# Designing a nanobody against a cytochrome P460 domain-containing protein

The target is a cytochrome P460 domain-containing protein from Desulfuromonadales.

Target sequence: MVLRLSLTVALTLMLSTSVFAANLPDTNGKAVIEYLNKTDYQGWQLWPGKTKLYKGTHPHGALLTTYVSSGAYKAIEGKAGGIPNGEFIVKENYTPEKKLAAVTVMYKQQGYSPDGGDWYWLKYAPDGTIDKEGKVDGCIGCHRAVKNNDWLFIGPVK

Starting nanobody, numbered sequentially along the chain: QVQLQESGGGLVQPGGSLRLSCAASGSISSIYNLGWYRQVPGKERELVATITSSGSTFFADSARGRFTISRGNAKNTVYLQMNNLKPEDTAVYYCWSRPLSPNFERTWGQGTQVTVSS

Predicted complex (target, then binder):
Amino acid sequence: MVLRLSLTVALTLMLSTSVFAANLPDTNGKAVIEYLNKTDYQGWQLWPGKTKLYKGTHPHGALLTTYVSSGAYKAIEGKAGGIPNGEFIVKENYTPEKKLAAVTVMYKQQGYSPDGGDWYWLKYAPDGTIDKEGKVDGCIGCHRAVKNNDWLFIGPVK
Amino acid sequence: QVQLQESGGGLVQPGGSLRLSCAASGSISSIYNLGWYRQVPGKERELVATITSSGSTFFADSARGRFTISRGNAKNTVYLQMNNLKPEDTAVYYCWSRPLSPNFERTWGQGTQVTVSS
């Protein structure tokens, strides 16, 4: 008797959460770029403790700015051990002259790529031209070295 | 270079409606996003709504269901229809735009005051 009433309340809460999550983009570069633009990713918070235009290392730009979606920010601050489904890590790659050269994106999509941490990878030029997207072997291969930190080099998530 | 000019702010009673307009001029063919932020004194600006060149929209939770955003036929004007206004909607509303390339900076209007009080 009590169990069915509790399930009904839980189902209502889950449905409310699903309605808000339904606006996430599909795993394709055009949809992801449109989502990042309409949510104004440059208005998101930076990776905790990082500044704009921090020093990068190969193969990324000389200077970097890394924005994170709100659920990613909370997970990183809380050392949750990983980035939740539907969250974004967006890295702007700059030349030494502070000119944007590329945007590299990690998008967590549960079940998308179990052998690659369920990350969708995207690299695109400032004009929106897509260079690489999907299960990108070069991204996965390099980032595998930090798979125990949810495939992220920039800072600890655990 | 893009310039943005807001209009339509003012004083309104709770439950009332206002329609904000933002006219873009200059290099308008480069505009990808148009939209609205708002700022309560002493707080950071917060995103309210956006519309892309393809007509795709986004709304903050505080605006969803009460506000709508549309883009004029010439794509150089954006409208924010605000219905069922509440005192907590009181803020300066800023039009903003961004070109497709994040290499170019976002552009802001001067702001228009919206005050919701009895």

Every structure here is a prediction, and every verdict on binding is computed from those structures rather than measured.

## Asn103→Gly

Does Asn103→Gly, in the binder's CDR3, enhance affinity over the starting design? No, predicted affinity is comparable, so the starting design remains the incumbent.

Asn103 rests against the target's Leu100 and hydrogen-bonds to its backbone. Glycine only grazes that area, but the binder's Arg98 gains a hydrogen bond to target Gln42, which may offset the loss.

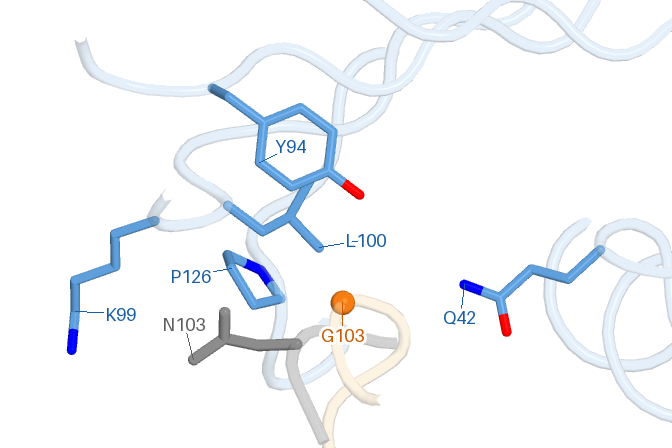
Asn103→Gly near target Gln42, Tyr94 and Leu100, with the old side chain gray, the new one orange and target residues blue. Each close-up shows one of several predicted models, with close polar atoms joined by dashes; only those that persist from model to model count as bonds in the text.

## Arg98→Lys, Ser101→Pro, Pro102→Gly and Asn103→Gly

If we swap in these four CDR3 mutations, does the binder hold on any differently? Yes, it is predicted to hold on better, and this design becomes the incumbent.

Lys98 keeps arginine's hydrogen bond to target Asn37. Where Ser101 only brushed the target's Pro126, Pro101 lies against neighboring Asp127 and Gly128. Gly102 trades proline's contacts with target Leu100 and Pro126 for a backbone-to-backbone hydrogen bond with Pro126, while Gly103 bonds through its backbone to Gln42. Moving the rigid proline and adding flexible glycines may help the loop fit, but no single mutation can take the credit.

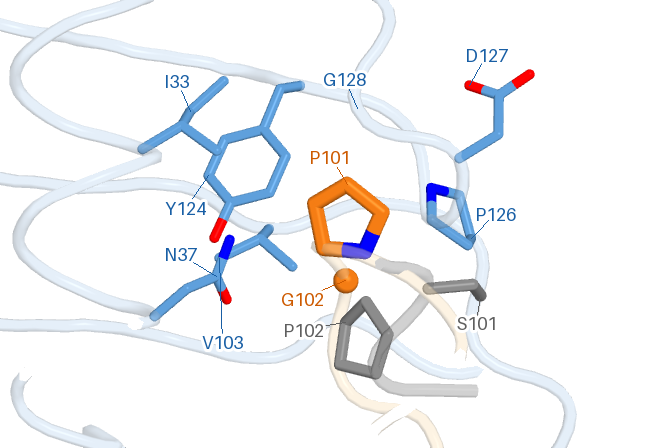
Ser101→Pro and Pro102→Gly beside target Tyr124, Pro126, Asp127 and Gly128.

## Gly103→Ala

Could Gly103→Ala in CDR3 boost binding? No, predicted binding likely stays level, and the incumbent stands.

Alanine gives up the backbone hydrogen bond to target Gln42 and just skims Gln42 and Pro126. The binder's Ser56 also loses its bond to target Glu34. Neither bond appears essential here.

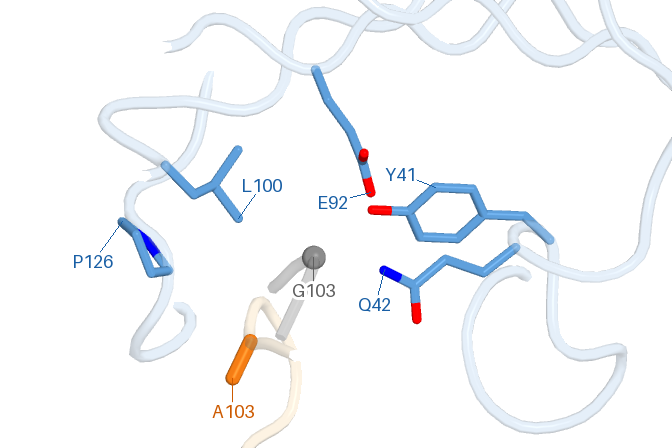
Gly103→Ala near target Gln42 and Pro126.

## Tyr32→Phe

What does Tyr32→Phe, in CDR1, do to the strength of the complex? It weakens it in the prediction, so we keep tyrosine.

Both rings lean on Asn37, in a target helix. The mutation removes only a hydroxyl, and the contacts do not explain the decline.

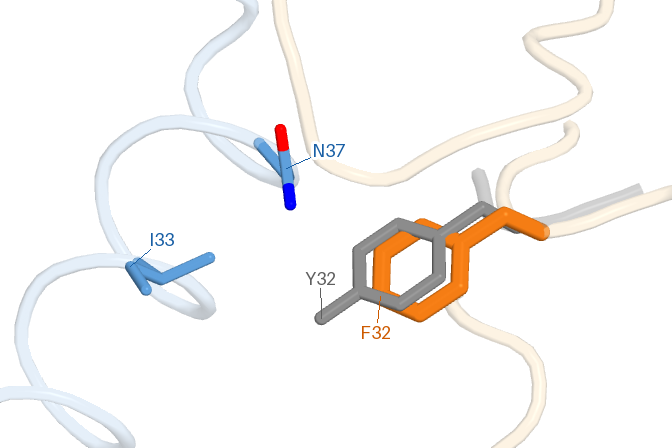
Tyr32→Phe beside target Ile33 and Asn37.

## Arg106→Tyr

Would Arg106→Tyr in CDR3 make this binder worse or better? Worse, by prediction, and Arg106 stays.

Arginine forms a salt bridge with Asp40, in a target loop, and lies against Gln42. Tyrosine still touches and hydrogen-bonds to Asp40, but has no positive charge to offer. The binder's Lys98 turns from target Asn37 to Asp40 and Gln42, and Pro101 loses contact with target Asp127 and Gly128. Arginine may therefore both pair with the acid and help keep CDR3 in place.

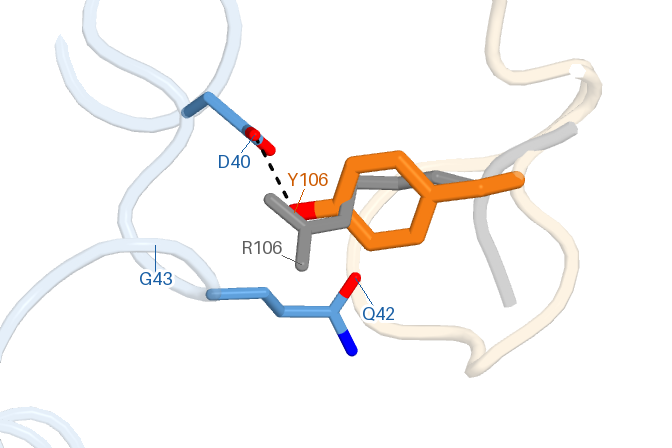
Arg106→Tyr facing target Asp40 and Gln42.

## Phe104→Val

Does the CDR3 mutation Phe104→Val enhance affinity over the incumbent? Yes, predicted affinity is enhanced, and this design takes over.

Both residues hydrogen-bond to target Gln42 through the backbone, and valine also nestles against Gln42, Glu92 and Leu100. The binder's Gly103 shifts its backbone bond from target Gln42 to Pro126, while Thr52 loses touch with target Lys38. Shedding the bulky ring may let the loop settle more comfortably.

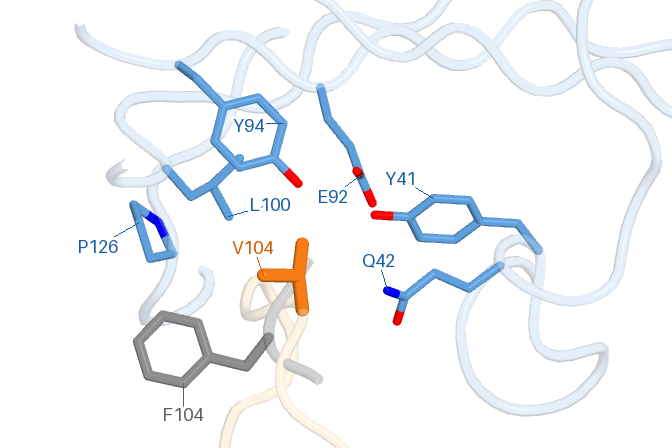
Phe104→Val among target Gln42, Glu92 and Leu100.

## Val104→Gly

If we swap in Val104→Gly at the same spot, does the hold change? Yes, the modelled hold improves, giving us a new incumbent.

Valine's close contacts vanish, but the backbone bond to target Gln42 survives. The binder's Lys98 now bonds to Gln42 too, Pro101's backbone reaches target Tyr124, and Thr52 returns to target Lys38, although Gly103 loses its bond to Pro126. From phenylalanine to valine to glycine, each reduction helps, suggesting that room for the backbone matters more here than side-chain contact.

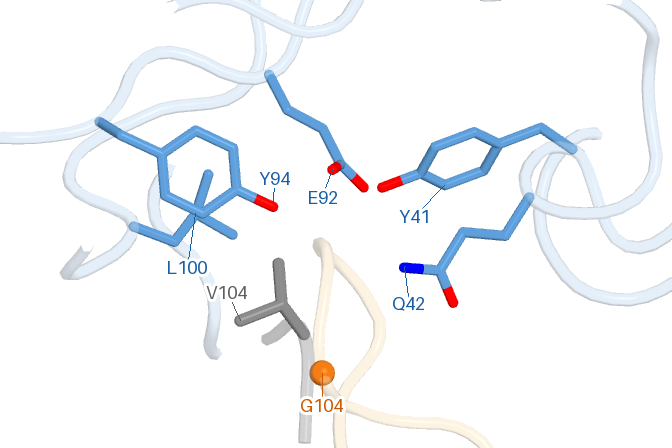
Val104→Gly near target Tyr41, Gln42, Glu92 and Leu100.

## Tyr32→His, Lys98→Trp, Gly103→Ile and Gly104→Phe

Could this mutation in CDR1, together with three in CDR3, boost binding? No, predicted binding likely falls sharply, and the incumbent stays.

In the incumbent, Tyr32 touches target Asn37, Lys98 bonds to Gln42, and the glycine backbones bond to Tyr41 and Gln42. The mutant cannot be placed reliably on the target, so its contacts are unknown. Added bulk in CDR3 is a plausible cause, but we cannot blame any one mutation.

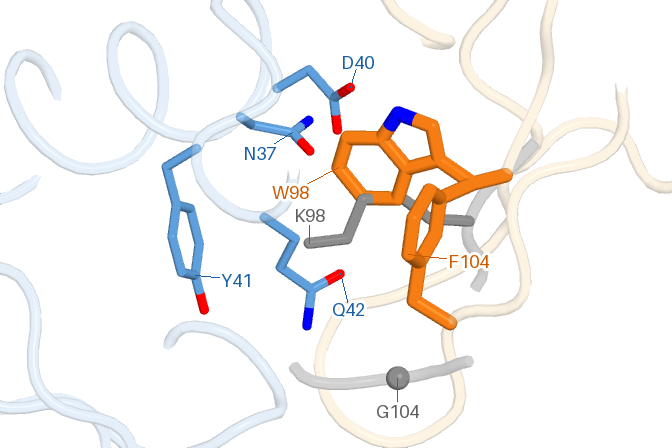
Lys98→Trp and Gly104→Phe with target Asn37, Asp40, Tyr41 and Gln42.

## Phe58→Tyr

What does Phe58→Tyr, in CDR2, do to the strength of the complex? Nothing notable is predicted, and phenylalanine stays.

Either ring covers target Lys38 and Thr39. An aromatic face suits the hydrocarbon portions of those side chains, and the added hydroxyl finds no bonding partner on the target.

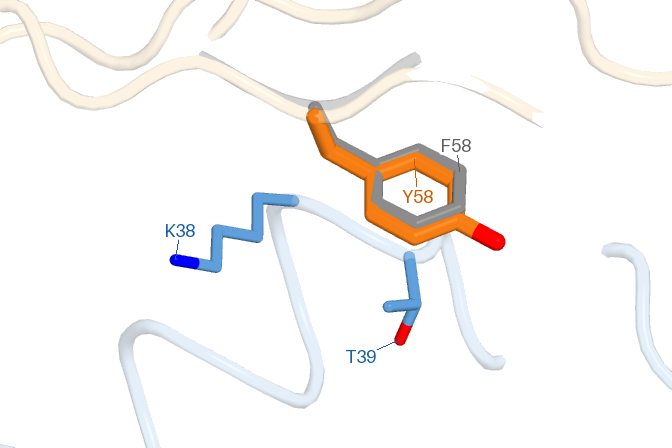
Phe58→Tyr against target Lys38 and Thr39.

## Leu100→Pro

Would Leu100→Pro in the binder's CDR3 make binding worse or better? Far worse in the prediction, so it is not carried forward.

Leucine sits against target Pro126, whereas proline makes no lasting contact. The binder's Pro101 also loses its backbone bonds to target Asn37 and Tyr124, and Asn33 no longer rests on Asn37. Consecutive prolines restrict a backbone severely, which probably bends the loop away from its partners.

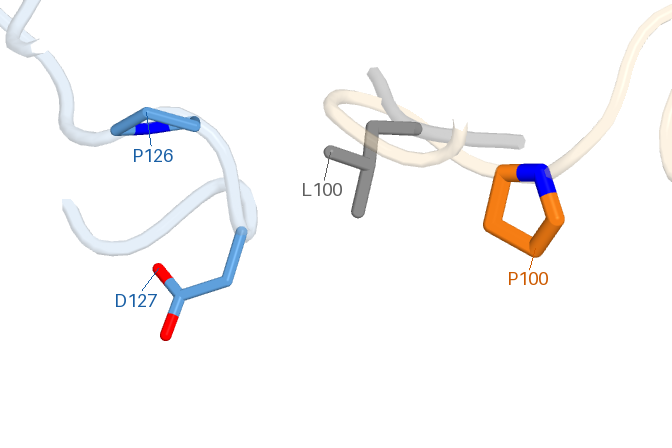
Leu100→Pro near target Pro126 and Asp127.

## Thr52→His, Phe58→Leu, Trp96→Lys and Lys98→Tyr

Do these mutations across CDR2 and CDR3 enhance affinity over the incumbent? No, predicted affinity is greatly diminished, and all are dropped.

Before the change, Thr52 and Phe58 flank target Lys38, Phe58 also covers Thr39, Trp96 lies against Asp40, and Lys98 bonds to Gln42. Afterward, no dependable binding arrangement emerges. Disturbing so much of one target stretch may be the cause, but the individual effects cannot be separated.

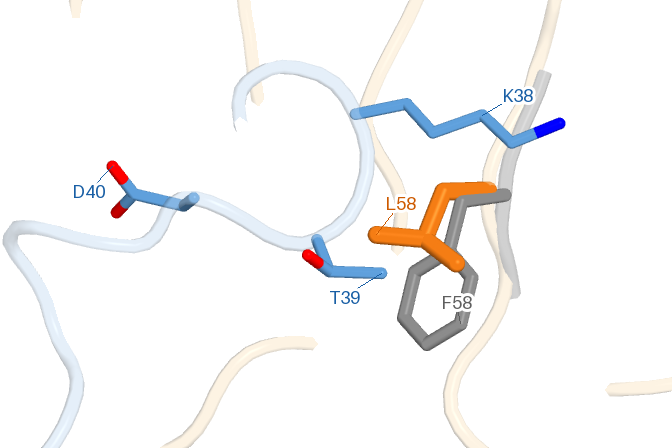
Phe58→Leu near target Lys38, Thr39 and Asp40, with the variant laid onto the earlier design's pose.

## Tyr32→Phe

If we swap in Tyr32→Phe now that position 104 is glycine, does the binder hold on differently? Not really; the predicted hold is about the same, and tyrosine stays.

Again, both CDR1 rings contact target Asn37. The same mutation was unfavorable earlier, so its effect may depend on the rest of the binder, though the contacts do not show how.

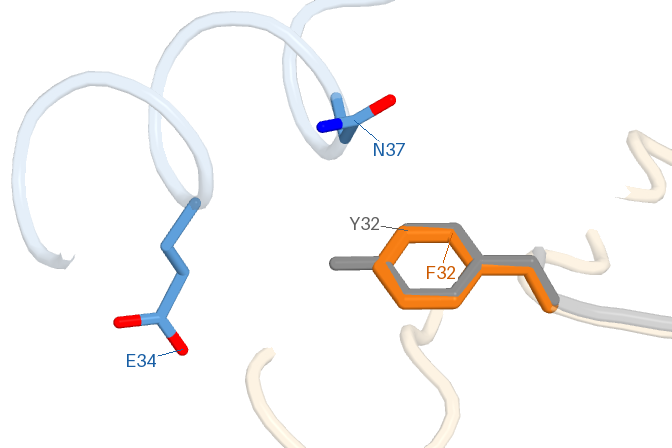
Tyr32→Phe beside target Glu34 and Asn37.

## Gly103→Tyr

Could Gly103→Tyr in CDR3 boost binding? No, computed binding likely stays level, and we keep glycine.

The backbone bond to target Tyr41 gives way to ring contacts with Pro126 and Asp127, and the binder shifts on the target. Its Pro101 now meets target Tyr41 and Gln42, but Thr50 and Ser54 lose hydrogen bonds to target Lys38 and Glu34, and Asn33 no longer rests on Asn37. Gains and losses seem to cancel.

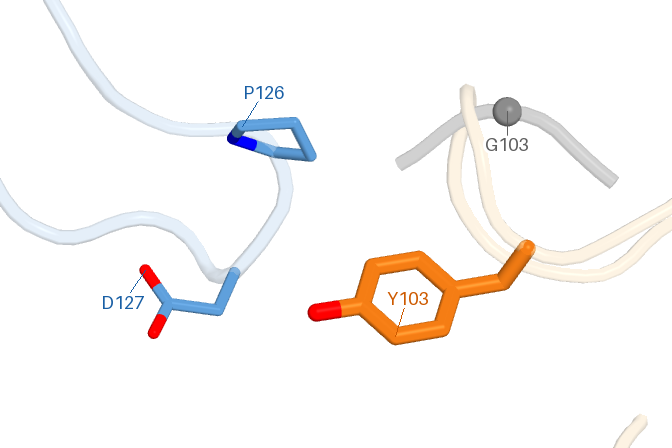
Gly103→Tyr by target Pro126 and Asp127, with the old binder laid onto the new pose.

## Leu100→Arg

What does Leu100→Arg, in the binder's CDR3, do to the strength of the complex? It is predicted to strengthen it, and this design becomes the incumbent.

Arginine, with its long hydrocarbon stem, keeps leucine's contact with target Pro126, while the binder's Asn33 rests less closely on target Asn37. The positive charge may suit nearby target Asp127, but no salt bridge appears, so the contacts leave the gain unexplained.

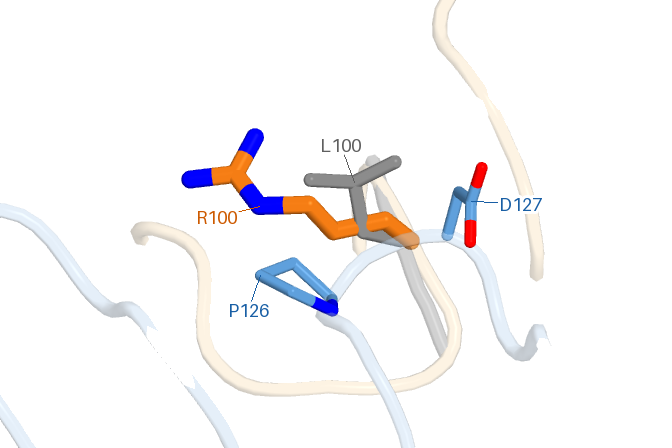
Leu100→Arg beside target Pro126 and Asp127.

## Ser54→Thr

Would Ser54→Thr in CDR2 make this binder worse or better? Neither, according to the prediction, so serine stays.

Both residues carry a hydroxyl and hydrogen-bond to Glu34 in a target helix. Threonine's extra methyl adds no evident contact.

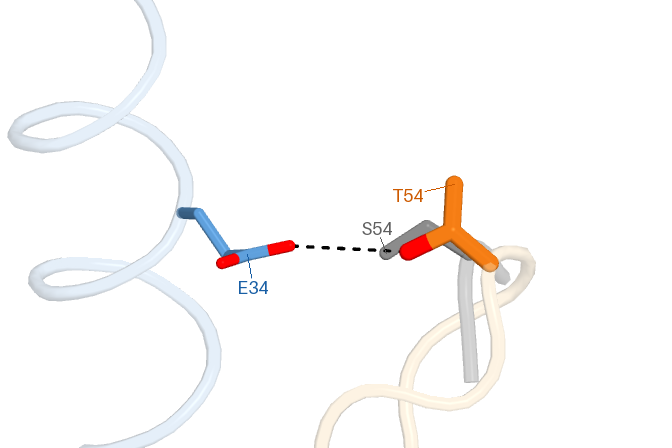
Ser54→Thr facing target Glu34, with the old binder laid onto the new pose.

## What this target wants

The best design carries Arg98→Lys, Leu100→Arg, Ser101→Pro, Pro102→Gly, Asn103→Gly and Phe104→Gly, all in CDR3. It is predicted to bind far better than the starting nanobody, with a confidently modelled interface.

Final sequence: QVQLQESGGGLVQPGGSLRLSCAASGSISSIYNLGWYRQVPGKERELVATITSSGSTFFADSARGRFTISRGNAKNTVYLQMNNLKPEDTAVYYCWSKPRPGGGERTWGQGTQVTVSS

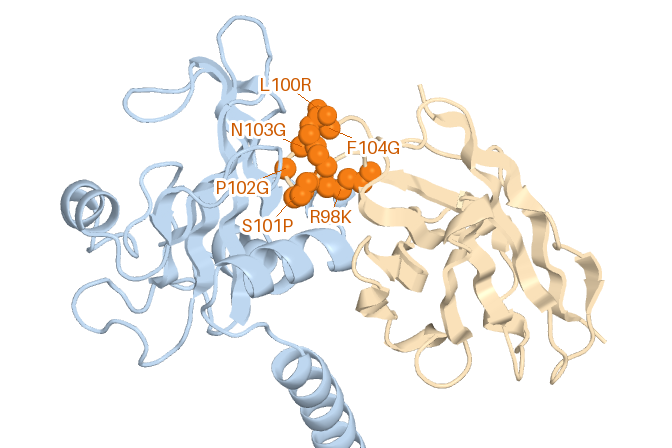
The whole final complex, with the target pale blue, the binder pale orange and side chains that differ from the start as orange spheres.

The predictions favor a binder that grips two target stretches, Glu34 to Gln42 and Tyr124 to Gly128. On the first, target Asp40 prefers the positive Arg106 to tyrosine and is also held by Trp96 and framework Tyr37. Target Lys38 and Thr39 accept either phenylalanine or tyrosine at binder position 58, supported by Leu47, Thr50, Thr52 and Ser56. Target Glu34 takes a small hydroxyl side chain at 54. Target Asn37 meets the binder's Tyr32, Asn33 and Lys98, and that lysine also bonds to Gln42.

CDR3 links the two stretches, largely through its backbone. The predictions favor arginine at binder position 100, against target Pro126, followed by Pro101 and three glycines whose backbones bond to target Pro126, Tyr41 and Gln42. Position 103 tolerates several side chains, whereas 104 does best with none. They disfavor proline at 100, bulk at 104, trading away Arg106 for tyrosine, and drastic changes to several contact residues at once.